Side-chain substitutions in a minibinder against a DUF4258 protein

The target was a DUF4258 domain-containing protein from the Parcubacteria group, and the sequence used may represent one domain of it. Its binding site lay along a largely hydrophobic β-strand and the residues nearby.

Target sequence: MAEDLPIIFSRHALLKLEHRNLTKEMVVAVITKPSYLILAGDKFHAYRRLGKLYLKVIFVRTTNVIIVLTQHFVKKVP

Starting 80-residue minibinder: MKLSFMERIDRALERAREMLKEQGLDENGKLPVEKMKNGYYKAKFSIKDAEVLMELSADESKPDRPPDIRIIIRFNPDDQ

Predicted structure:
Amino acid sequence: MAEDLPIIFSRHALLKLEHRNLTKEMVVAVITKPSYLILAGDKFHAYRRLGKLYLKVIFVRTTNVIIVLTQHFVKKVP
Amino acid sequence: MKLSFMERIDRALERAREMLKEQGLDENGKLPVEKMKNGYYKAKFSIKDAEVLMELSADESKPDRPPDIRIIIRFNPDDQ
Repeated sequence: MAEDLPIIFSRHALLKLEHRNLTKEMVVAVITKPSYLILAGDKFHAYRRLGKLYLKVIFVRTTNVIIVLTQHFVKKVP
Repeated sequence: MKLSFMERIDRALERAREMLKEQGLDENGKLPVEKMKNGYYKAKFSIKDAEVLMELSADESKPDRPPDIRIIIRFNPDDQ
């Protein structure tokens, strides 16, 4: 099945990677091996623990692709 | 199309089970759903690699609004 969909980044997400000194590899790790995953509405909120913080990634999944909308560090999971 | 309140809840629960299945977290059998308050339902259960909390809320007075579904999955650590 198509569980290994390609991951692309929106223009907004690409700009935020640069602004926040994050790499695409860090974001992919959150999506593929999250500590927490929250499904609400049409969006996925994935969190991966990295030391004292979590890297949060918000993405949508279509039939053919995963689109990263944004990412940033947070102190806790909601 | 107008569904009864309980039919809307049942459909939302089935959709939530499918969302879990898409993540590889299919739970066999009946989900342990607990009615909390008017329009608020909760199910908490553990599976091999994760703990799952499902929250479902619906406003009985607004039958045209679909129930809100929130599923929180806490995965077990890869390294022990």

All structures and effects on binding described here were computed rather than measured, so they may be mistaken.

In the starting model, the binder's fourth strand paired with the target strand. Binder Ile71, Ile73 and Phe75 formed backbone hydrogen bonds with target Leu39, Leu37 and Ser35, respectively. Between them, binder Ile72 and Arg74 rested on target Ile38 and Tyr36, while Met19 and Gln23 reached the site from the binder's first helix. Every substitution below was in the binder, and each variant was built from, and compared with, the best design so far.

Variant 1. Gln23Tyr + Ile71Val was predicted to be harmless but brought no clear gain. Binder Gln23 had lain against target Leu37 and Leu39; the tyrosine instead met Pro34 and Leu37 and hydrogen-bonded to the backbone of target Ile31. Binder Val71 kept the backbone bond to target Leu39 and also packed against it. The gains and losses may have balanced, and the starting design was retained.

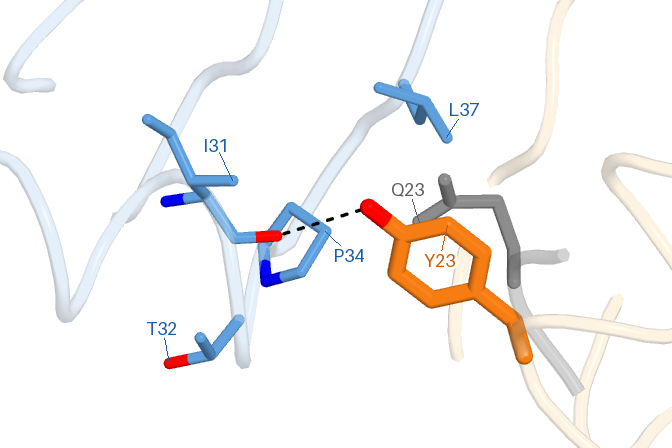
Gln23Tyr near target Ile31, Pro34 and Leu37, with the old binder laid onto the new pose, the old side chain gray, the new one orange and target residues blue. Throughout, dashed lines are the polar contacts of just the one model drawn; the description keeps to bonds found in a majority of the models.

Variant 2. Glu22Arg + Arg74Phe was expected to reduce affinity sharply and was dropped. Binder Glu22 had only grazed target Arg61, and binder Arg74 had rested on target Tyr36, but the variant could not be placed reliably on the target. An arginine at 22 might repel target Arg61, and a rigid ring at 74 might fit less well than a flexible chain.

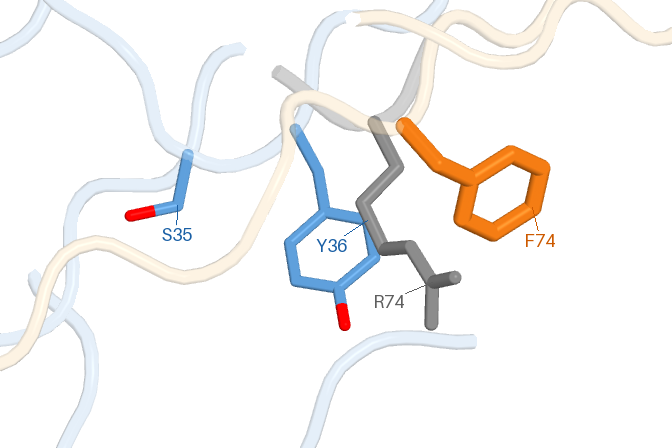
Arg74Phe beside target Ser35 and Tyr36.

Variant 3. Gln23Thr + Phe75Glu made the design far less likely to bind, by the model, and was discarded. No dependable binding arrangement emerged. Binder Phe75 had covered target Pro34, Ser35 and Leu37, a mostly nonpolar patch that would probably suit a carboxylate poorly. The shorter threonine at 23 may also have fallen short of target Leu37 and Leu39.

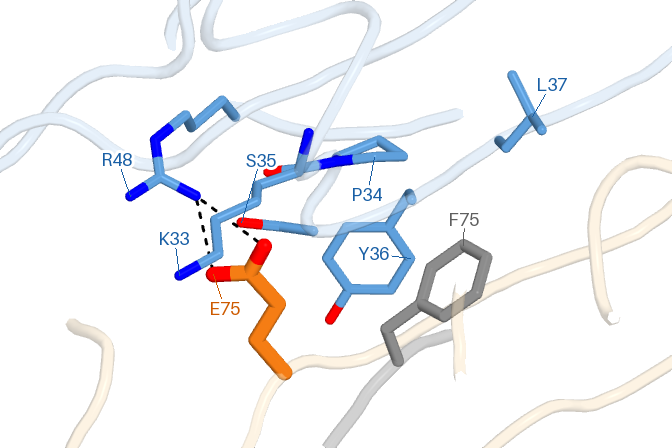
Phe75Glu with target Lys33 through Leu37 and Arg48.

Variant 4. Ile72Val + Phe75Thr was predicted to be harmful, so the starting design stayed. Both substitutions removed nonpolar bulk, from binder Ile72 over target Ile38 and from binder Phe75 over the patch around target Pro34. The variant's position on the target was uncertain, which left lost packing as a plausible but unconfirmed explanation.

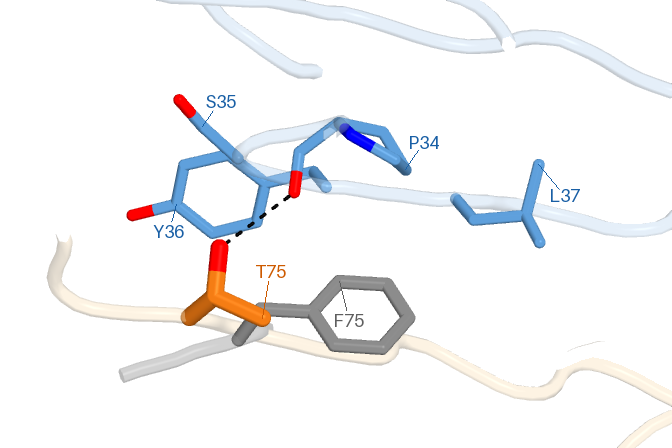
Phe75Thr next to target Pro34, Ser35, Tyr36 and Leu37.

Variant 5. Val33Leu + Phe75Trp was expected to enhance affinity and became the best design so far. Binder Trp75 preserved the phenylalanine's packing and backbone hydrogen bond while adding contact with target Tyr36, which binder Ile72 now touched as well. Binder position 33, in a loop, had no lasting target contact before or after. The broader indole ring was therefore the likelier source of the gain, although the two substitutions were not tested apart. Both were carried forward.

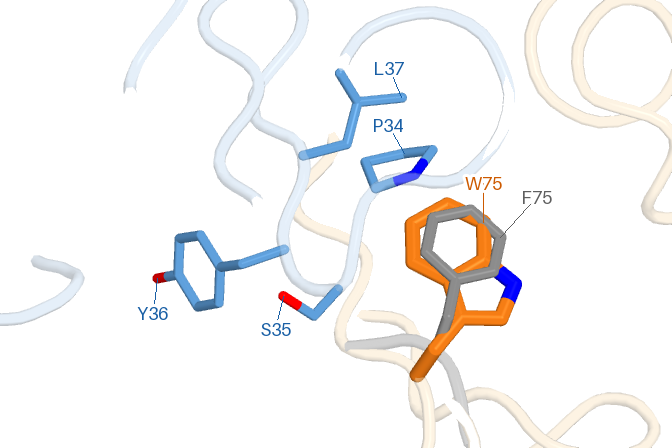
Phe75Trp next to target Pro34, Ser35, Tyr36 and Leu37.

Variant 6. Ile73Ala + Gln80His was predicted to be very harmful and was not kept. Binder Ile73 had sat in the middle of the paired strand, both hydrogen-bonding to and packing against target Leu37, whereas the binder's terminal Gln80 had merely brushed target Arg49. The model found no convincing complex. Alanine can still make backbone hydrogen bonds, so the result suggested that strand pairing here also needed side-chain packing.

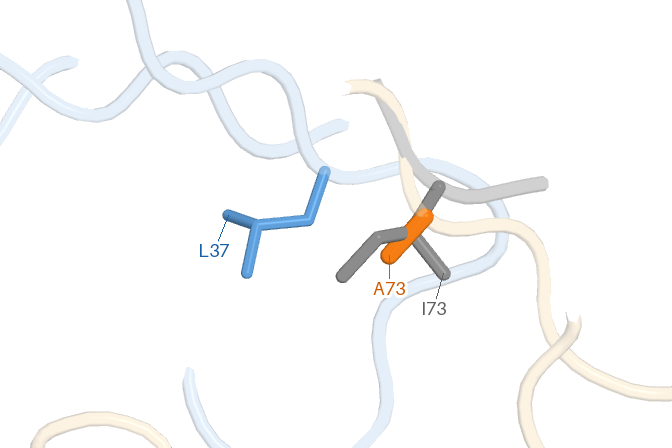
Ile73Ala beside target Leu37.

Variant 7. With Glu22Trp + Arg70Trp + Ile71Gln + Gln80Leu, binding became much less likely, by the model, and the variant was rejected. In the best design so far, binder Glu22 formed a salt bridge with target Arg61, while binder Arg70 and Ile71 lay against target Ile38 and Leu39. The variant, which had no reliable placement, removed that acid and put a polar amide at a nonpolar contact. Either change, or the bulk of two tryptophans, could have contributed.

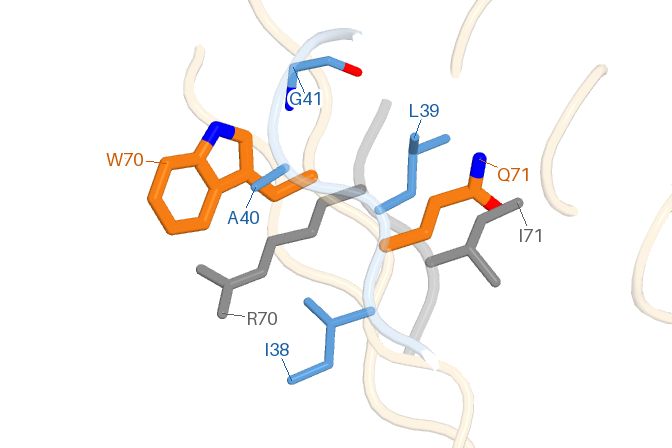
Ile71Gln + Arg70Trp with target Ile38, Leu39, Ala40 and Gly41.

Variant 8. Ile71Val + Arg74Phe was expected to reduce affinity greatly and was set aside. The original binder residues had contacted target Leu39 and Tyr36, respectively, but the new complex was too uncertain to interpret. Because Ile71Val had been tolerated in variant 1 and Arg74Phe had also appeared in variant 2, suspicion fell mainly on the phenylalanine. Facing a target tyrosine was apparently not enough to make an aromatic ring suitable.

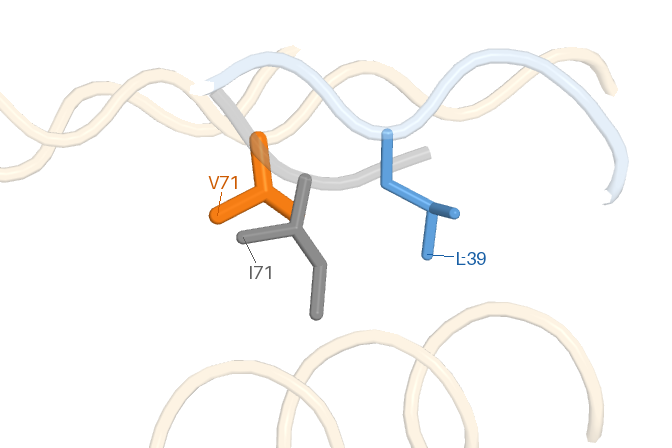
Ile71Val beside target Leu39.

Variant 9. Met1Asn + Arg70Thr was predicted to be harmful, and neither substitution was kept. The binder's first residue made no persistent target contact in either form. On the fourth strand, binder Arg70 had packed against target Ile38, whereas threonine only skimmed Ile38, Leu39 and Ala40. Arginine has a hydrocarbon stem and a flat end group that can cover a nonpolar neighbour, and threonine probably could not replace that surface.

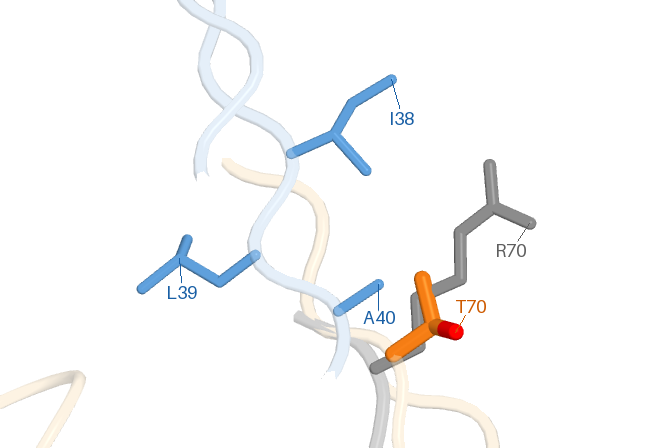
Arg70Thr near target Ile38, Leu39 and Ala40.

Variant 10. Met19Ala + Arg70Met + Arg74Lys + Gln80Met left the design far less likely to bind, by the model, and was dropped. Binder positions 19, 70 and 74 had rested on target Leu39, Ile38 and Tyr36, so three packing sites changed together, and no trustworthy complex resulted. Alanine at 19 may have withdrawn the helix's support from target Leu39, but its effect could not be separated from the others.

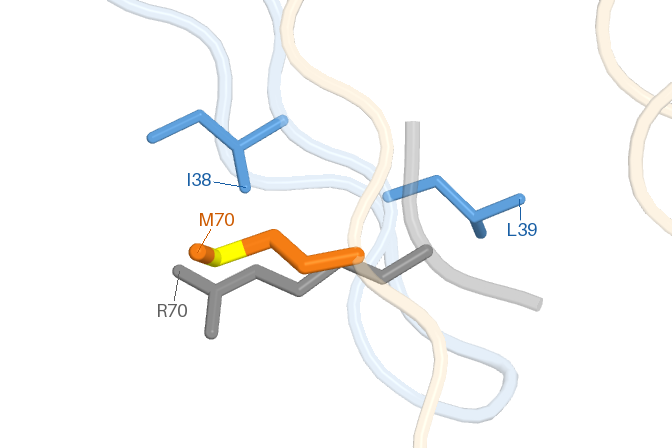
Arg70Met beside target Ile38 and Leu39.

Variant 11. Glu22Leu + Arg70Glu + Ile71Ala + Arg74Phe was predicted to be severely harmful and went no further. The model could not settle on a bound arrangement. Leucine at binder position 22 could not form the salt bridge to target Arg61, and glutamate and alanine offered less nonpolar surface to target Ile38 and Leu39. With phenylalanine again at binder position 74, there were several possible causes.

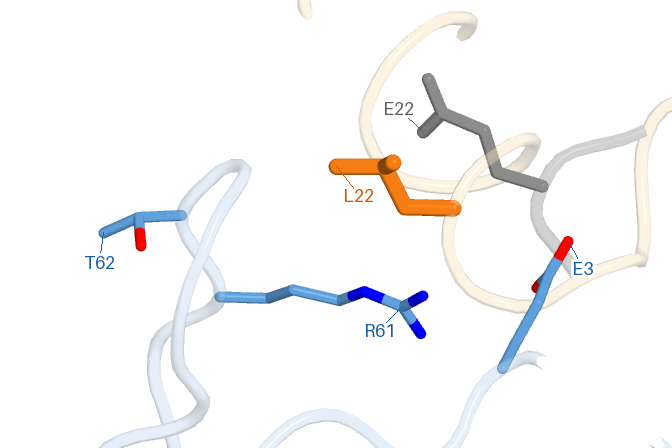
Glu22Leu with target Glu3, Arg61 and Thr62.

Variant 12. Ile71Met + Ile72Val was expected to leave affinity about the same and was not adopted. Binder Met71 kept the backbone bond and packing with target Leu39, and binder Val72 still met target Tyr36 and Ile38. Elsewhere, binder Gln23 lost its packing against target Leu39, as did binder Arg70 against target Ile38. Both substituted positions thus seemed to accept other hydrophobic side chains, and losing a contact did not always carry a predicted cost.

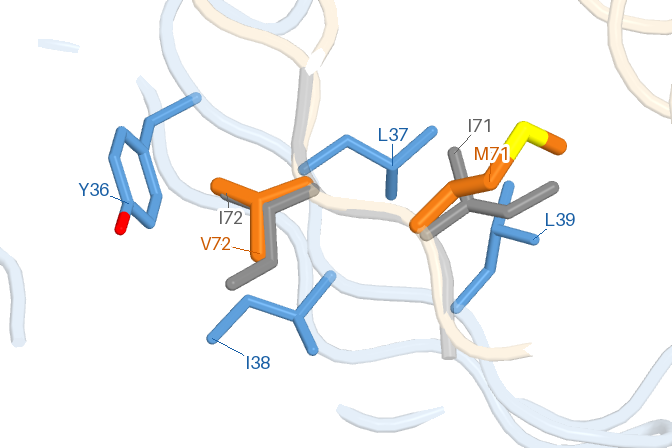
Ile71Met + Ile72Val along target Tyr36, Leu37, Ile38 and Leu39.

Variant 13. Phe5Leu + Leu13Ala + Met19Arg + Arg74Lys was predicted to be helpful, and all four substitutions entered the best design so far. Binder Arg19 packed against target Leu39 as methionine had, and added a hydrogen bond to the backbone of target Gly41. Binder Lys74 maintained the contact with target Tyr36, while binder helix positions 5 and 13 had no stable target contact. Arginine's nonpolar stem and hydrogen-bonding tip offered the most visible explanation, though the other substitutions may have contributed.

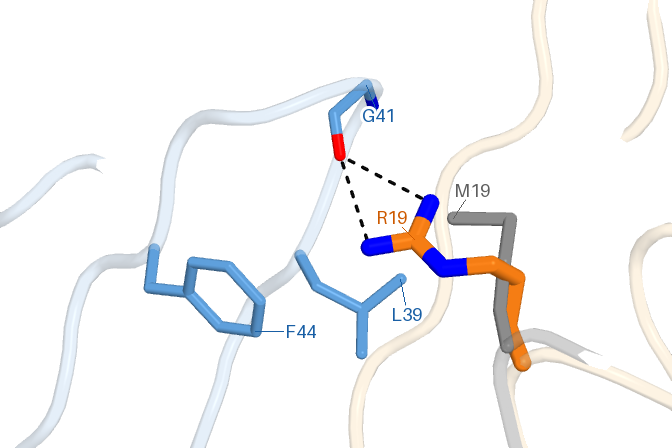
Met19Arg near target Leu39, Gly41 and Phe44.

Variant 14. For Ile47Leu + Arg70Thr, a large reduction in affinity was expected, and the pair was discarded. Binder Thr70 gave up the packing against target Ile38 and only brushed Leu39 and Ala40. At the far end of the strand, binder Trp75 stopped packing against target Ser35. Position 47, on the binder's second strand, did not steadily touch the target, so any effect it had was presumably indirect.

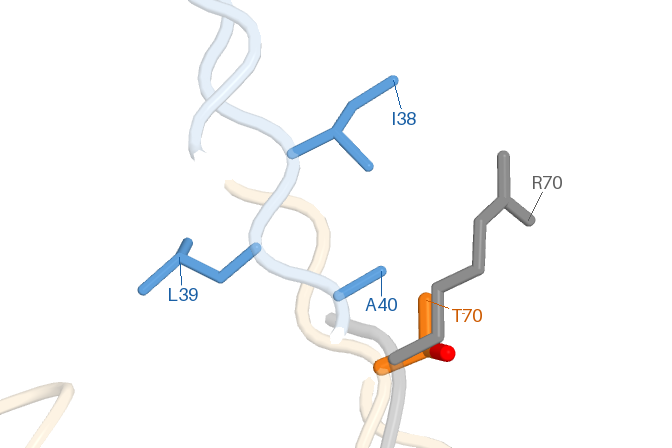
Arg70Thr with target Ile38, Leu39 and Ala40.

Variant 15. Leu5Phe + Lys48Pro + Arg70Lys + Trp75Tyr was much less likely to bind, by the model, and was rejected. Binder Tyr75 held on to target Pro34 and Ser35 but no longer covered Tyr36 or Leu37. The salt bridge from binder Glu22 to target Arg61 disappeared, as did the contact of binder Ile72 with target Tyr36. Binder Lys70 still met target Ile38, and binder Asp78 gained a salt bridge to target Lys33, evidently without compensating. The smaller ring may explain part of the loss. Binder positions 5 and 48 lay outside the interface, though proline could have altered the loop at 48.

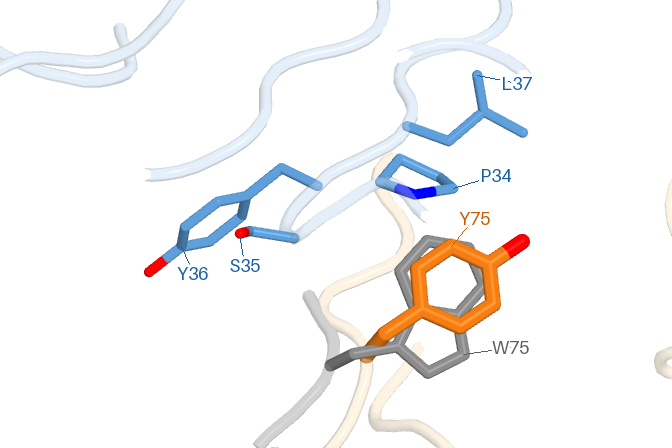
Trp75Tyr next to target Pro34, Ser35, Tyr36 and Leu37.

Variant 16. Gly24Asp + Arg70Thr was predicted to be highly harmful and was not retained. This time the threonine variant could not be positioned with any certainty. Binder Gly24 had made no regular target contact, but glycine permits backbone angles that other residues resist. Replacing it may have strained the loop after the first helix, compounding the removal of the arginine that lay on target Ile38.

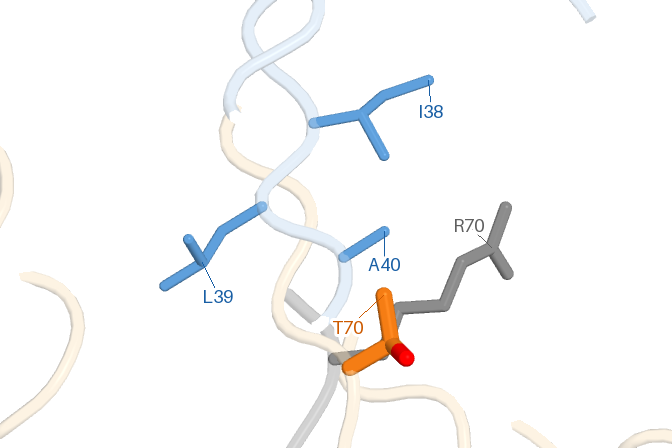
Arg70Thr beside target Ile38, Leu39 and Ala40.

Variant 17. Glu22Asp + Arg70Leu + Ile72Tyr + Lys74Leu was expected to reduce affinity steeply, leaving the best design so far unchanged. Binder Asp22 preserved the salt bridge to target Arg61, and binder Leu74 still rested on target Tyr36. However, binder Leu70 met target Ala40 instead of Ile38, and binder Tyr72 kept target Ile38 but lost Tyr36. Coverage of that face of the strand seemed thinner, although these modest shifts did not fully explain so large a decline.

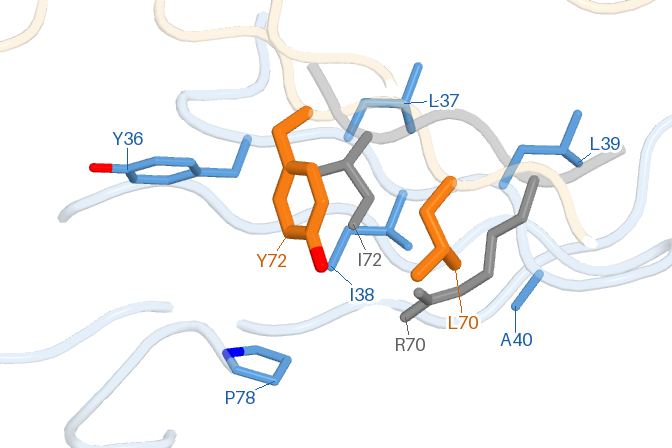
Ile72Tyr + Arg70Leu with target Tyr36 through Ala40 and Pro78.

Variant 18. Arg19Met + Lys21Ala + Ile69Val + Arg70Lys made binding less likely, by the model, and was set aside. Restoring binder Met19 kept the packing against target Leu39 but removed the hydrogen bond to target Gly41, consistent with that bond being useful. Binder Lys70 made only glancing contact with target Ile38, Leu39 and Ala40, a second possible cost. Binder position 21 remained off the interface and position 69 at its fringe.

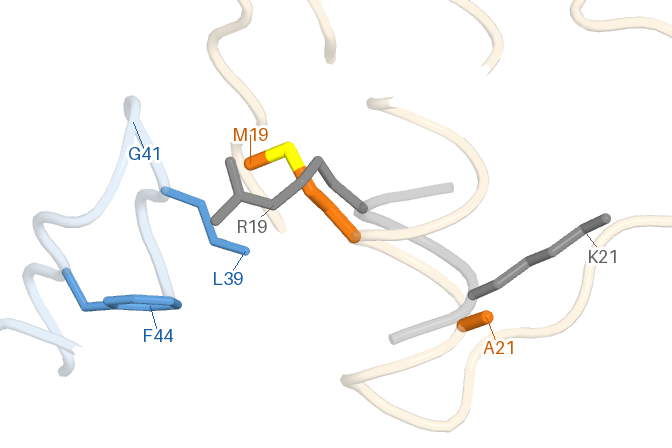
Arg19Met + Lys21Ala with target Leu39, Gly41 and Phe44.

Variant 19. Asp64Tyr + Arg70Thr was predicted to be harmful and was dropped. Binder loop position 64 had no sustained target contact with either side chain, and binder Thr70 again exchanged packing against target Ile38 for faint contact with Leu39 and Ala40. Arg70Thr had now fared poorly with four different partners from outside the interface, which strongly implicated it, although it was never tried alone.

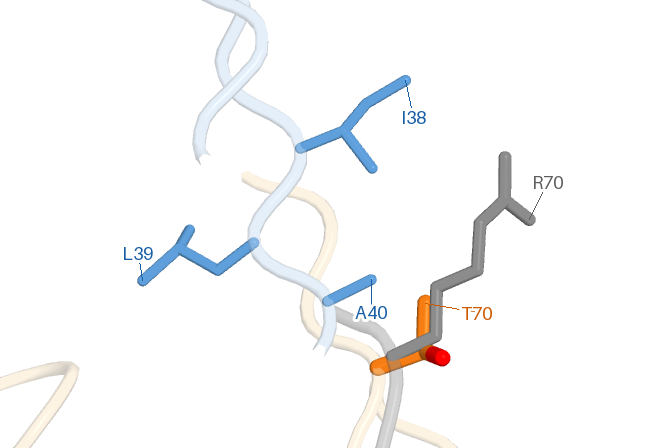
Arg70Thr alongside target Ile38, Leu39 and Ala40.

The best design overall was variant 13, which carried Phe5Leu + Leu13Ala + Met19Arg + Val33Leu + Arg74Lys + Phe75Trp. By the model, it was far more likely to bind than the starting design, and its interface was predicted with confidence.

Final sequence: MKLSLMERIDRAAERARERLKEQGLDENGKLPLEKMKNGYYKAKFSIKDAEVLMELSADESKPDRPPDIRIIIKWNPDDQ

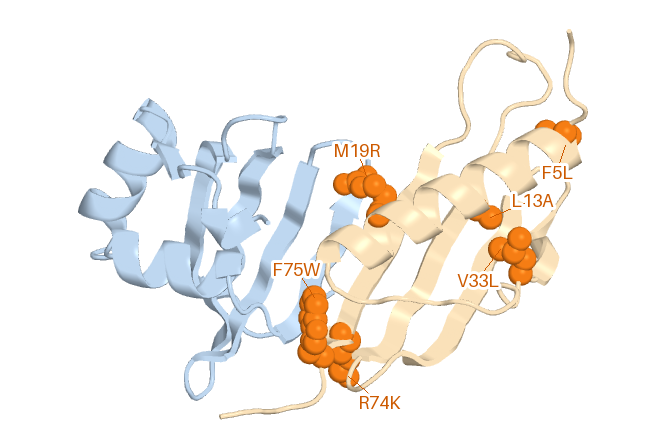
The whole final complex, with the target pale blue, the binder pale orange and side chains that differ from the start as orange spheres.

Against this target, the predictions favored a binder strand that paired through positions 71, 73 and 75 with the backbone of target Leu39, Leu37 and Ser35 and covered the surrounding side chains. Binder position 75 did best with tryptophan, which spanned target Pro34 through Leu37. Isoleucine was favored at binder position 73, while 71 and 72 tolerated some other medium-sized hydrophobic residues.

Around this core, the predictions favored long polar side chains on the binder: Arg70 over target Ile38, lysine or arginine at 74 over target Tyr36, Arg19 reaching target Leu39 and Gly41, and an acid at 22 opposite target Arg61. Since substitutions always came in groups, these preferences were inferred. On the same evidence, the binder changes to avoid were a small or acidic residue at 75, alanine at 19, 71 or 73, phenylalanine at 74 and, most repeatedly, replacement of Arg70.